# Reshaping a minibinder's interface with a Bacteroidota endonuclease

The target is an endonuclease from Bacteroidota, or possibly one domain of it.

Target sequence: MHYIYAIKSEKDGRIYVGMSMDYQKRVIEHNSGKTKSTKGYLPWKLIYVERVLTRIEARTREKFLKAGSGKEFLKGLDLQNAPIVQWIE

Starting binder sequence: MKVKMRVIAIRLSENKAELEIELGETTIIIIINKIKNESPEEFERRVRRIARAVAKSFGIDEVEIELEIKEPQ

Here is the predicted structure of the unmutated complex.
């Protein structure tokens, strides 16, 4: 079972996209500061999880989500989920 | 041609809700933060907007959304 997940840095807003069989464990590991690529931007918030049935579809989705347009989509989801008092849409 | 999208939105707590979105063979899970004081009408609009954004990320521009909103047990 493959999950594609996205986490957002609460420090500077950057997006990290990963793939794992256990995305919840991976998010905990990222926030523990043991992963070199993500430790400088703690803490991380889970903003998106996608479960896909086929390996081919999972690779296609991961590639899209890691690209610029995919990251803009992910950032849009987080803005839509921001505090209601400041929501203008 | 329209693609059917089933969305199940569950209010988990005062500050969180979960969206389970079924699009063909794919299931997407989104955790929504800070939904305090949101009217049911506002929540439905936001859920539908998010669901359409998800479909667009799969290259689908037109969807028919079947939405079910549940309260936690």

Every structure here is predicted, and every binding outcome is inferred from those structures rather than measured.

## The third strand and the first helix

Trial 1 makes two changes, I29→L and F58→E, to the starting design, which serves as the reference until a better one replaces it. I29, on the binder's third strand, pairs its backbone with target V49, while F58, on the first helix, rests against target R61. The predicted binding outlook for the pair is negative. The variant has no reliable pose, so its contacts cannot be read. Losing the aromatic ring may be responsible, but the two changes cannot be separated.

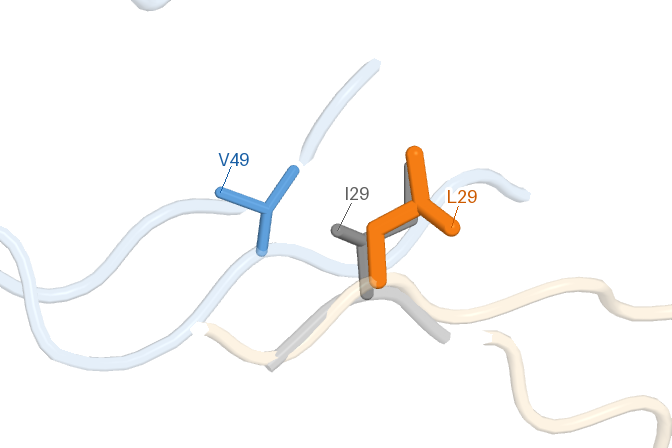
I29→L is shown near target V49, with the variant laid onto the reference's pose, the old side chain in gray, the new one in orange and the target in blue. In every panel, a dashed line is a polar contact in that particular model; the text counts only contacts that most of the models share.

Trial 2 combines L23→I and I50→L. L23, on the binder's second strand, has no steady target contact, and I50, on the helix, just grazes target L77. Introduced into this binder, the pair is predicted to be neutral for binding. The pose shifts and L50 sits more fully against target L77, while I23 still has no steady partner. Both swaps preserve size and hydrophobicity, which probably explains the tolerance. Neither is kept.

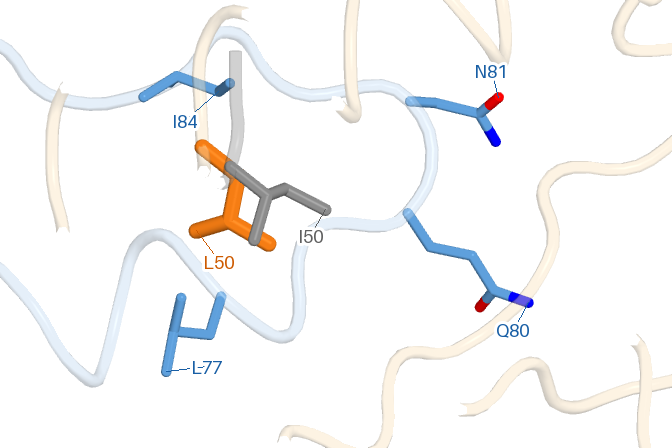
I50→L is shown with target L77, Q80, N81 and I84.

Trial 3 pairs K36→R, at a loop position without steady target contact, with F58→V, which replaces the ring lying against target R61. These changes leave the design a weaker binder in the prediction. No dependable pose emerges. Valine is short and branches close to the backbone, so it may both cover the arginine poorly and suit the helix less, although the loop change could also contribute.

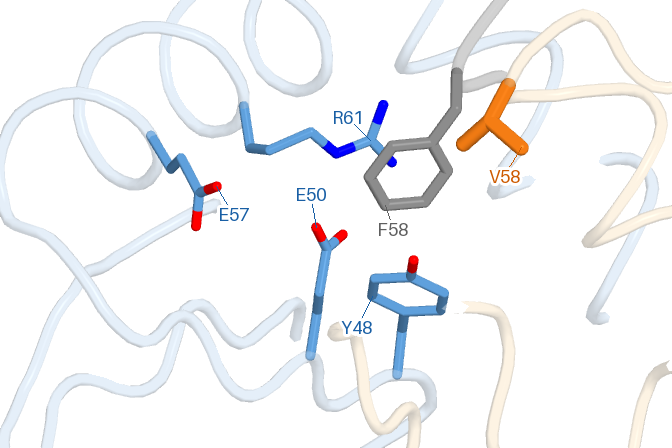
F58→V is shown with target Y48, E50, E57 and R61.

Trial 4 makes F58→S alone, again replacing the ring beside target R61. Following this change, the binder is expected to hold the target less tightly. It cannot be placed with confidence, and this time position 58 alone is responsible. An aromatic ring can lie along an arginine's long side chain and flat charged tip, whereas a small, polar serine probably leaves that surface bare.

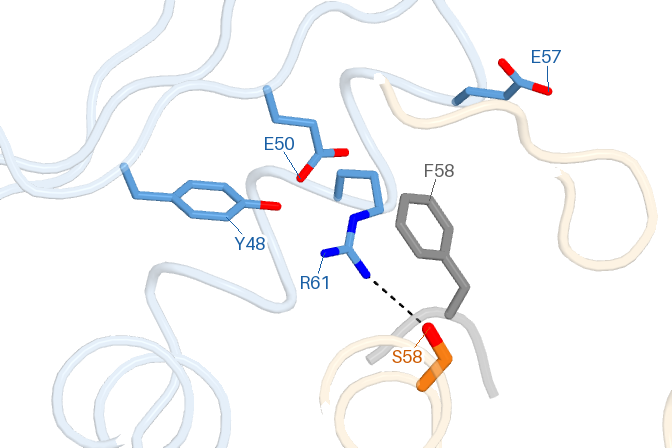
F58→S appears beside target Y48, E50, E57 and R61.

Trial 5 makes I35→V and F58→K. Binder I35 is a loop residue with no steady partner, and F58 leans on target R61. For the two together, the prediction is essentially no change in binding. In a shifted pose, K58 forms a salt bridge with target E50 but lies near the like charge of target R61. Binder V35 meets target P83, and binder E42 meets target I84. These gains may offset the repulsion and the missing ring, but lysine is not shown to be an adequate substitute by itself. The reference stays.

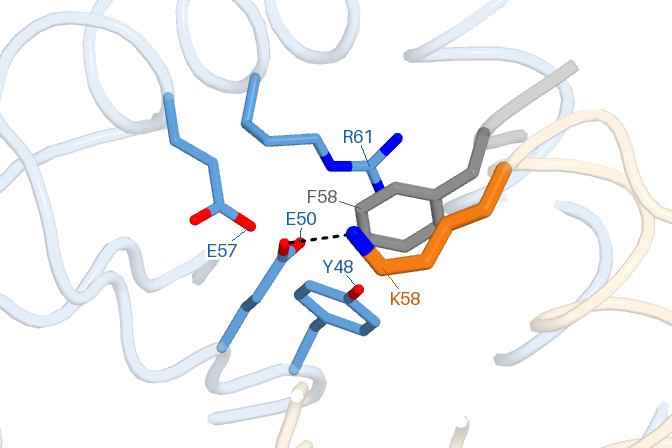
F58→K is drawn among target Y48, E50, E57 and R61.

Trial 6 makes I28→G on the third strand, where the isoleucine nestles against target Y48 and E50. The computed effect on binding is negative. The variant finds no convincing pose. Glycine removes the packing side chain and makes the backbone more flexible, and either could unsettle a strand that pairs with the target.

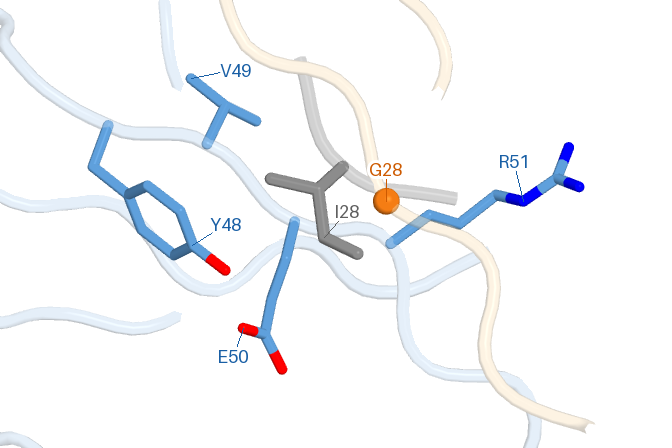
I28→G is shown with target Y48, V49, E50 and R51.

Trial 7 makes F58→N, putting an amide where the ring meets target R61. The modelled binding outlook is negative. Again there is no trustworthy pose. Like serine, asparagine is probably too short and polar to replace the broad surface of phenylalanine.

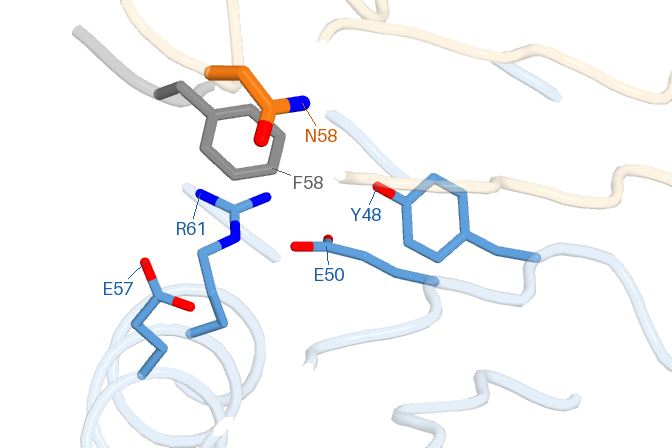
F58→N is drawn with target Y48, E50, E57 and R61.

Trial 8 makes I31→N, farther along the third strand, where the isoleucine has no steady contact with the target. Introduced into this binder, the change is a large predicted improvement for binding. The pose shifts, and N31 pairs its backbone with target I47 while its side chain hydrogen-bonds to the backbone of target L46. Binder N33 also gains a backbone hydrogen bond to target D78. The likely reason is that the amide satisfies a target backbone group that isoleucine cannot, helping the strand pairing run farther. This design becomes the reference.

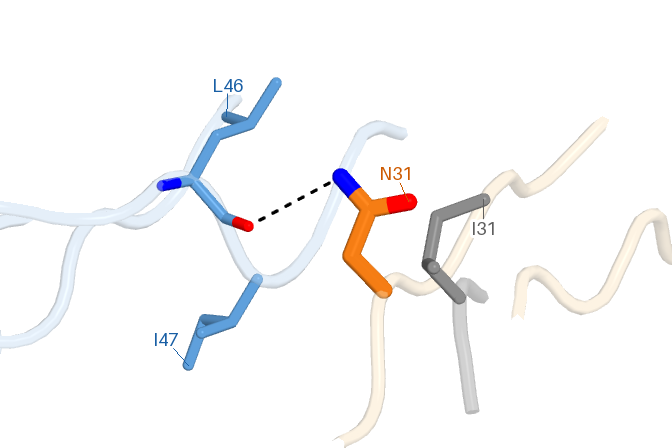
I31→N is shown with target L46 and I47.

Trial 9 makes F58→L in the new reference, where the ring touches both target E50 and R61. The change leaves the design a much weaker predicted binder. The pose shifts, and L58 retains the contact with target R61 but not E50. Binder N33 also loses its bond to target D78. Hydrophobicity alone seems insufficient here, and the ring's reach and flat shape may help position the whole binder.

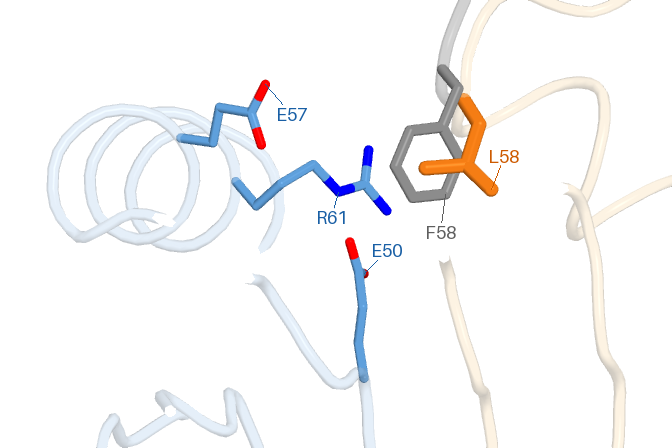
F58→L is shown with target E50, E57 and R61.

Trial 10 combines N31→E and R49→F. Binder N31 bonds to the backbones of target L46 and I47. R49, on the binder's helix, hydrogen-bonds to the backbones of target L79 and Q80 and lies against A82. Following these changes, the binder is expected to bind far less tightly. It adopts a different pose, with E31 pairing with target I84 and F49 touching target G76. Neither new side chain can donate a hydrogen bond, which plausibly undermines the earlier arrangement, though each change's share is unknown.

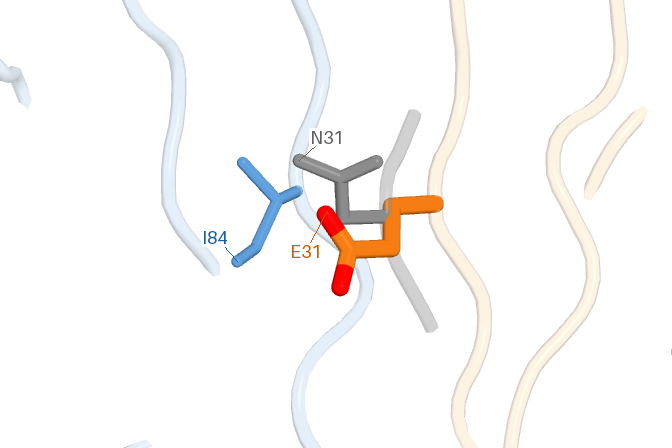
N31→E is shown near target I84, with the reference binder laid onto the variant's pose.

## The third strand and the loop after it

Trial 11 makes I29→E, at the position whose backbone pairs with target V49. The prediction for this change: a much worse binder. The pose is different, with E29 pairing with target Q86 and resting against target I88. Glutamate has the same backbone groups as isoleucine, but it is charged and less inclined to form a strand. A residue that binds through its backbone may thus still depend on its side chain to hold the geometry.

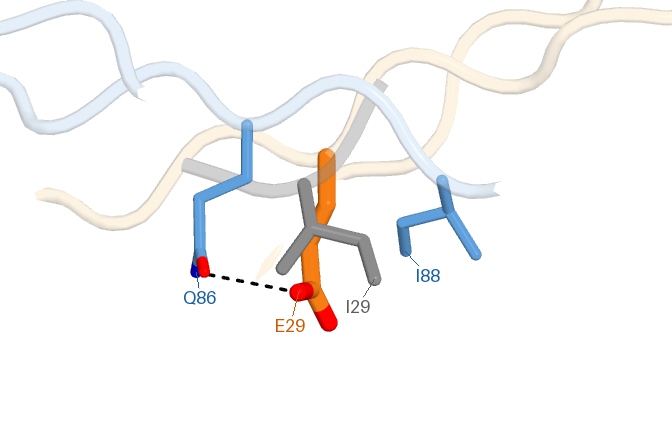
I29→E is shown near target Q86 and I88, with the reference binder laid onto the variant's pose.

Trial 12 makes K34→G in the loop after the third strand, where the lysine has no steady target partner. The predicted effect on binding is positive. G34 has no steady partner either, while binder E38 takes over from I35 in touching target Q80. These contacts do not clearly explain the gain, though glycine may let the loop turn with less strain. The change joins I31→N in the reference.

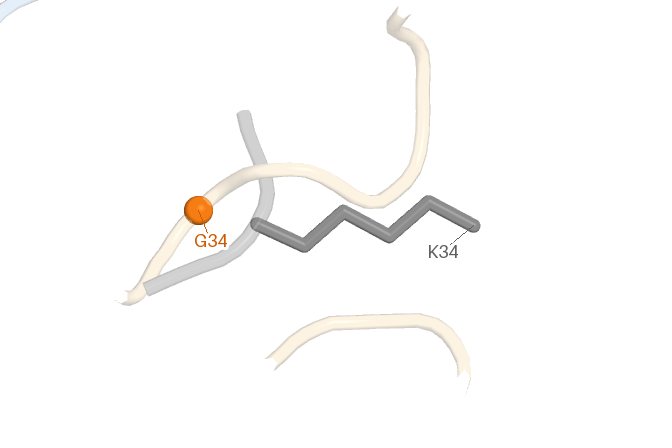
K34→G is shown with no target residue close enough to be drawn.

Trial 13 changes two neighbors, I28→S and I29→V. Binder I28 lies against target Y48 and E50, and I29 pairs with target V49. The computed binding outlook is strongly negative. V29 keeps the backbone pairing, and S28 touches and hydrogen-bonds to target Y48 but no longer reaches E50. Binder R46 gains a bond to the backbone of target L79, while binder T27 stops packing against target R51. Together with the earlier glycine result, this suggests that position 28 needs nonpolar bulk, although valine at 29 may share the blame.

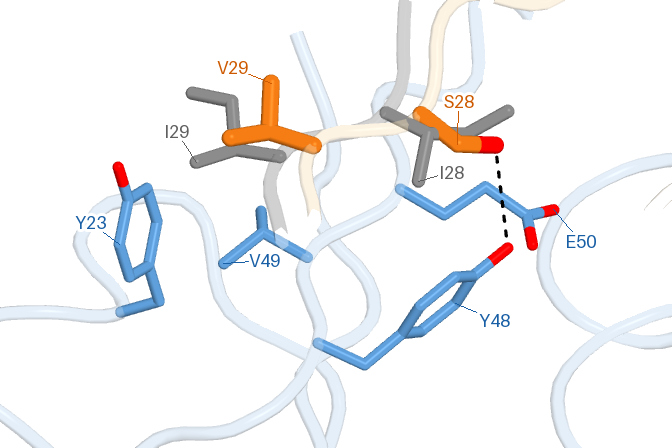
I28→S and I29→V are shown with target Y23, Y48, V49 and E50.

Trial 14 makes T27→L and N33→T, toward opposite ends of the third strand. Binder T27 engages target R51 through backbone pairing, a side-chain hydrogen bond and packing, whereas N33 now only brushes target K45 and D78. Introduced into this binder, the pair is a predicted improvement for binding.

L27 gives up the side-chain bond but keeps the pairing and packing. T33 hydrogen-bonds to target K45 and D78 and adds a backbone bond to D78. Binder G34 gains a backbone bond to target Q80, which binder E38 no longer touches. Threonine favors strands and its hydroxyl can both donate and accept, so it may secure this end, while leucine may suit the aliphatic stem of target R51. Neither can be credited alone, and both enter the reference.

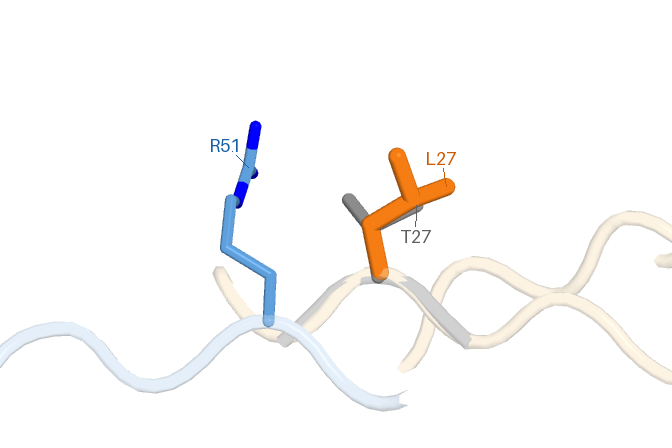
T27→L is shown with target R51.

Trial 15 makes I30→N, at a strand position that fits against target Y48 and L77. The change leaves the design a far weaker binder in the prediction. N30 trades that packing for a hydrogen bond to target N81. The losses spread: binder E25 loses its backbone bond to target R51, binder T33 a bond to target D78, and binder R49 its contact with target A82. An amide is probably a poor match for this hydrophobic patch. The same substitution helps at position 31, a reminder that adjacent side chains on a strand point in opposite directions and meet different surroundings.

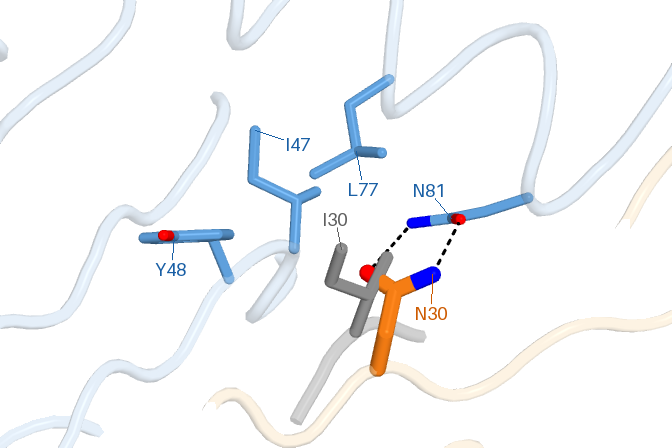
I30→N is shown with target I47, Y48, L77 and N81.

## The loop before the strand and the face of the helix

Trial 16 makes E25→D in the loop leading into the third strand. The glutamate makes a backbone hydrogen bond to target R51 and leans on target L53. Following this change, the binder is expected to bind about as tightly as the reference. The shorter D25 keeps the bond and the negative charge but loses the L53 contact, which suggests that this packing adds little. The reference retains E25.

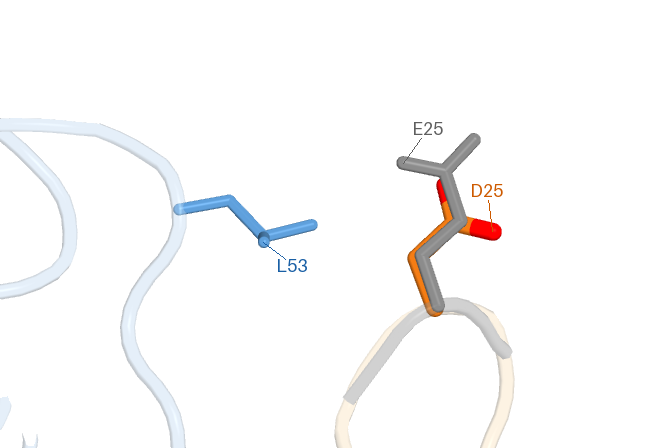
E25→D is shown with target L53.

Trial 17 makes K56→R on the helix, where the lysine has only a glancing contact with target W87. The computed result: no appreciable change in binding. R56 has no steady target contact. Exchanging one long, positive side chain for another at the margin of the interface probably matters little, and the change is not kept.

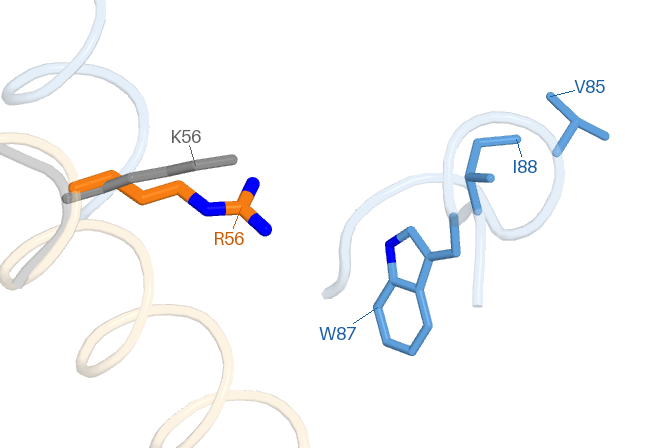
K56→R is shown with target V85, W87 and I88.

Trial 18 replaces two helix arginines, R46→N and R49→T. Binder R46 lies against target Q80, while R49 now hydrogen-bonds to the backbones of target G76 and L79 and touches A82. The predicted effect on binding is strongly negative. T49 makes no steady contact, and although binder N46, I32 and I50 all meet target L79, binder T33 and G34 lose their bonds to target D78 and Q80, respectively.

Arginine can reach and donate to the backbone carbonyls exposed where a helix gives way to a loop, as the target's does here. The shorter residues probably cannot hold that segment in place. Both variants lacking R49 fare much worse, but each carries a second change, so its role remains an inference.

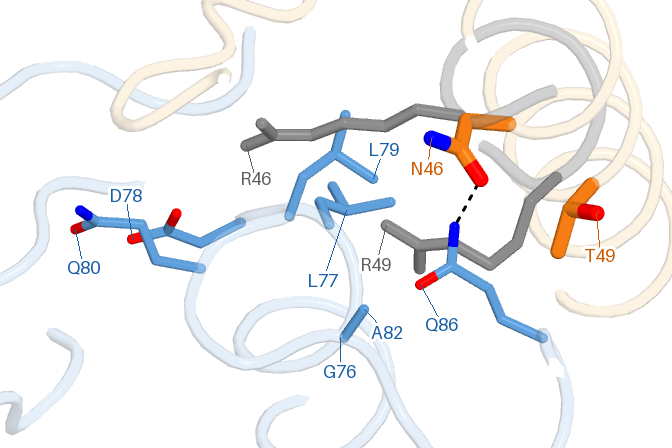
R46→N and R49→T are shown with target G76, L77, D78, L79, Q80, A82 and Q86.

Trial 19 makes I50→V, trimming a helix residue that sits against target L77. The predicted binding outlook is neutral. V50 keeps that contact. Given the earlier tolerance of leucine, this position seems to accept aliphatic side chains of somewhat different shapes. The reference retains I50.

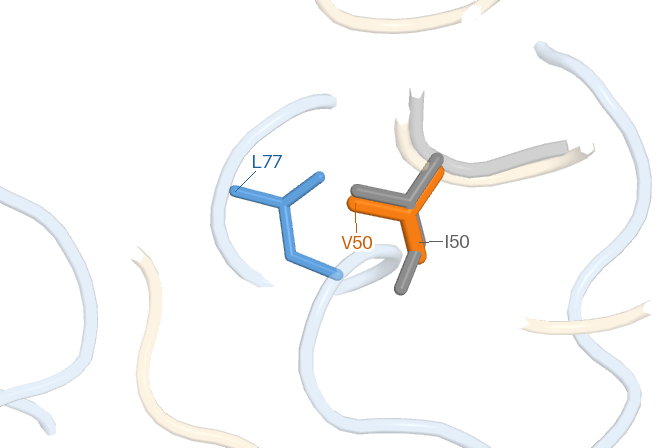
I50→V is shown with target L77.

## The interface as a whole

The best design carries T27→L, I31→N, N33→T and K34→G. It is predicted to bind far better than the starting design, and its interface is modelled with confidence.

Final binder sequence: MKVKMRVIAIRLSENKAELEIELGETLIIINITGIKNESPEEFERRVRRIARAVAKSFGIDEVEIELEIKEPQ

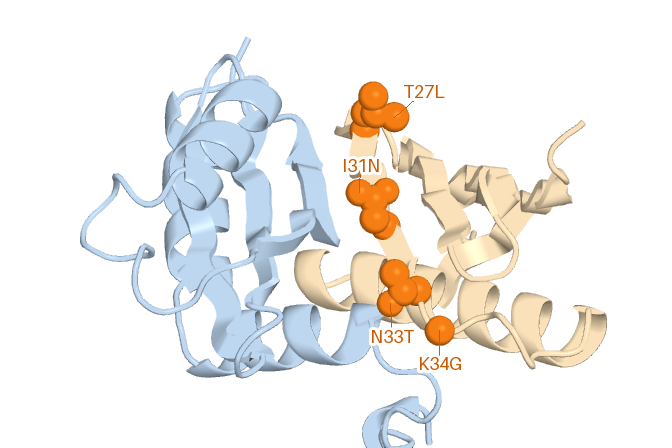
The whole final complex is shown with the target in pale blue, the binder in pale orange and the side chains that differ from the start as orange spheres.

The predictions favor a binder whose third strand pairs with the target's backbone, joining binder positions 27, 29 and 31 to target R51, V49 and I47. They favor bulky hydrophobic residues at binder 28 and 30, against target Y48, E50 and L77, and a strand-forming residue such as isoleucine at 29. Polar side chains suit the far end: asparagine at 31 gives the clearest gain, and threonine at 33, introduced together with leucine at 27, reaches target K45 and D78. Glycine is preferred to lysine at 34.

On the binder's helix, the predictions favor phenylalanine at 58, against target E50 and R61, and keeping the arginines at 46 and 49 beside the target's G76 to A82 segment. Binder A53, V54 and S57 cover target F73, with S57 also engaging target R61 and F64, but no alternatives are tested there. Conservative changes at binder 23, 25, 50 and 56 make little predicted difference.

The predictions argue against glycine and probably serine at 28, glutamate at 29, asparagine at 30, shorter side chains at 58, and shortening both arginines together. They favor new hydrogen bonds that extend the existing interface while leaving its hydrophobic packing intact.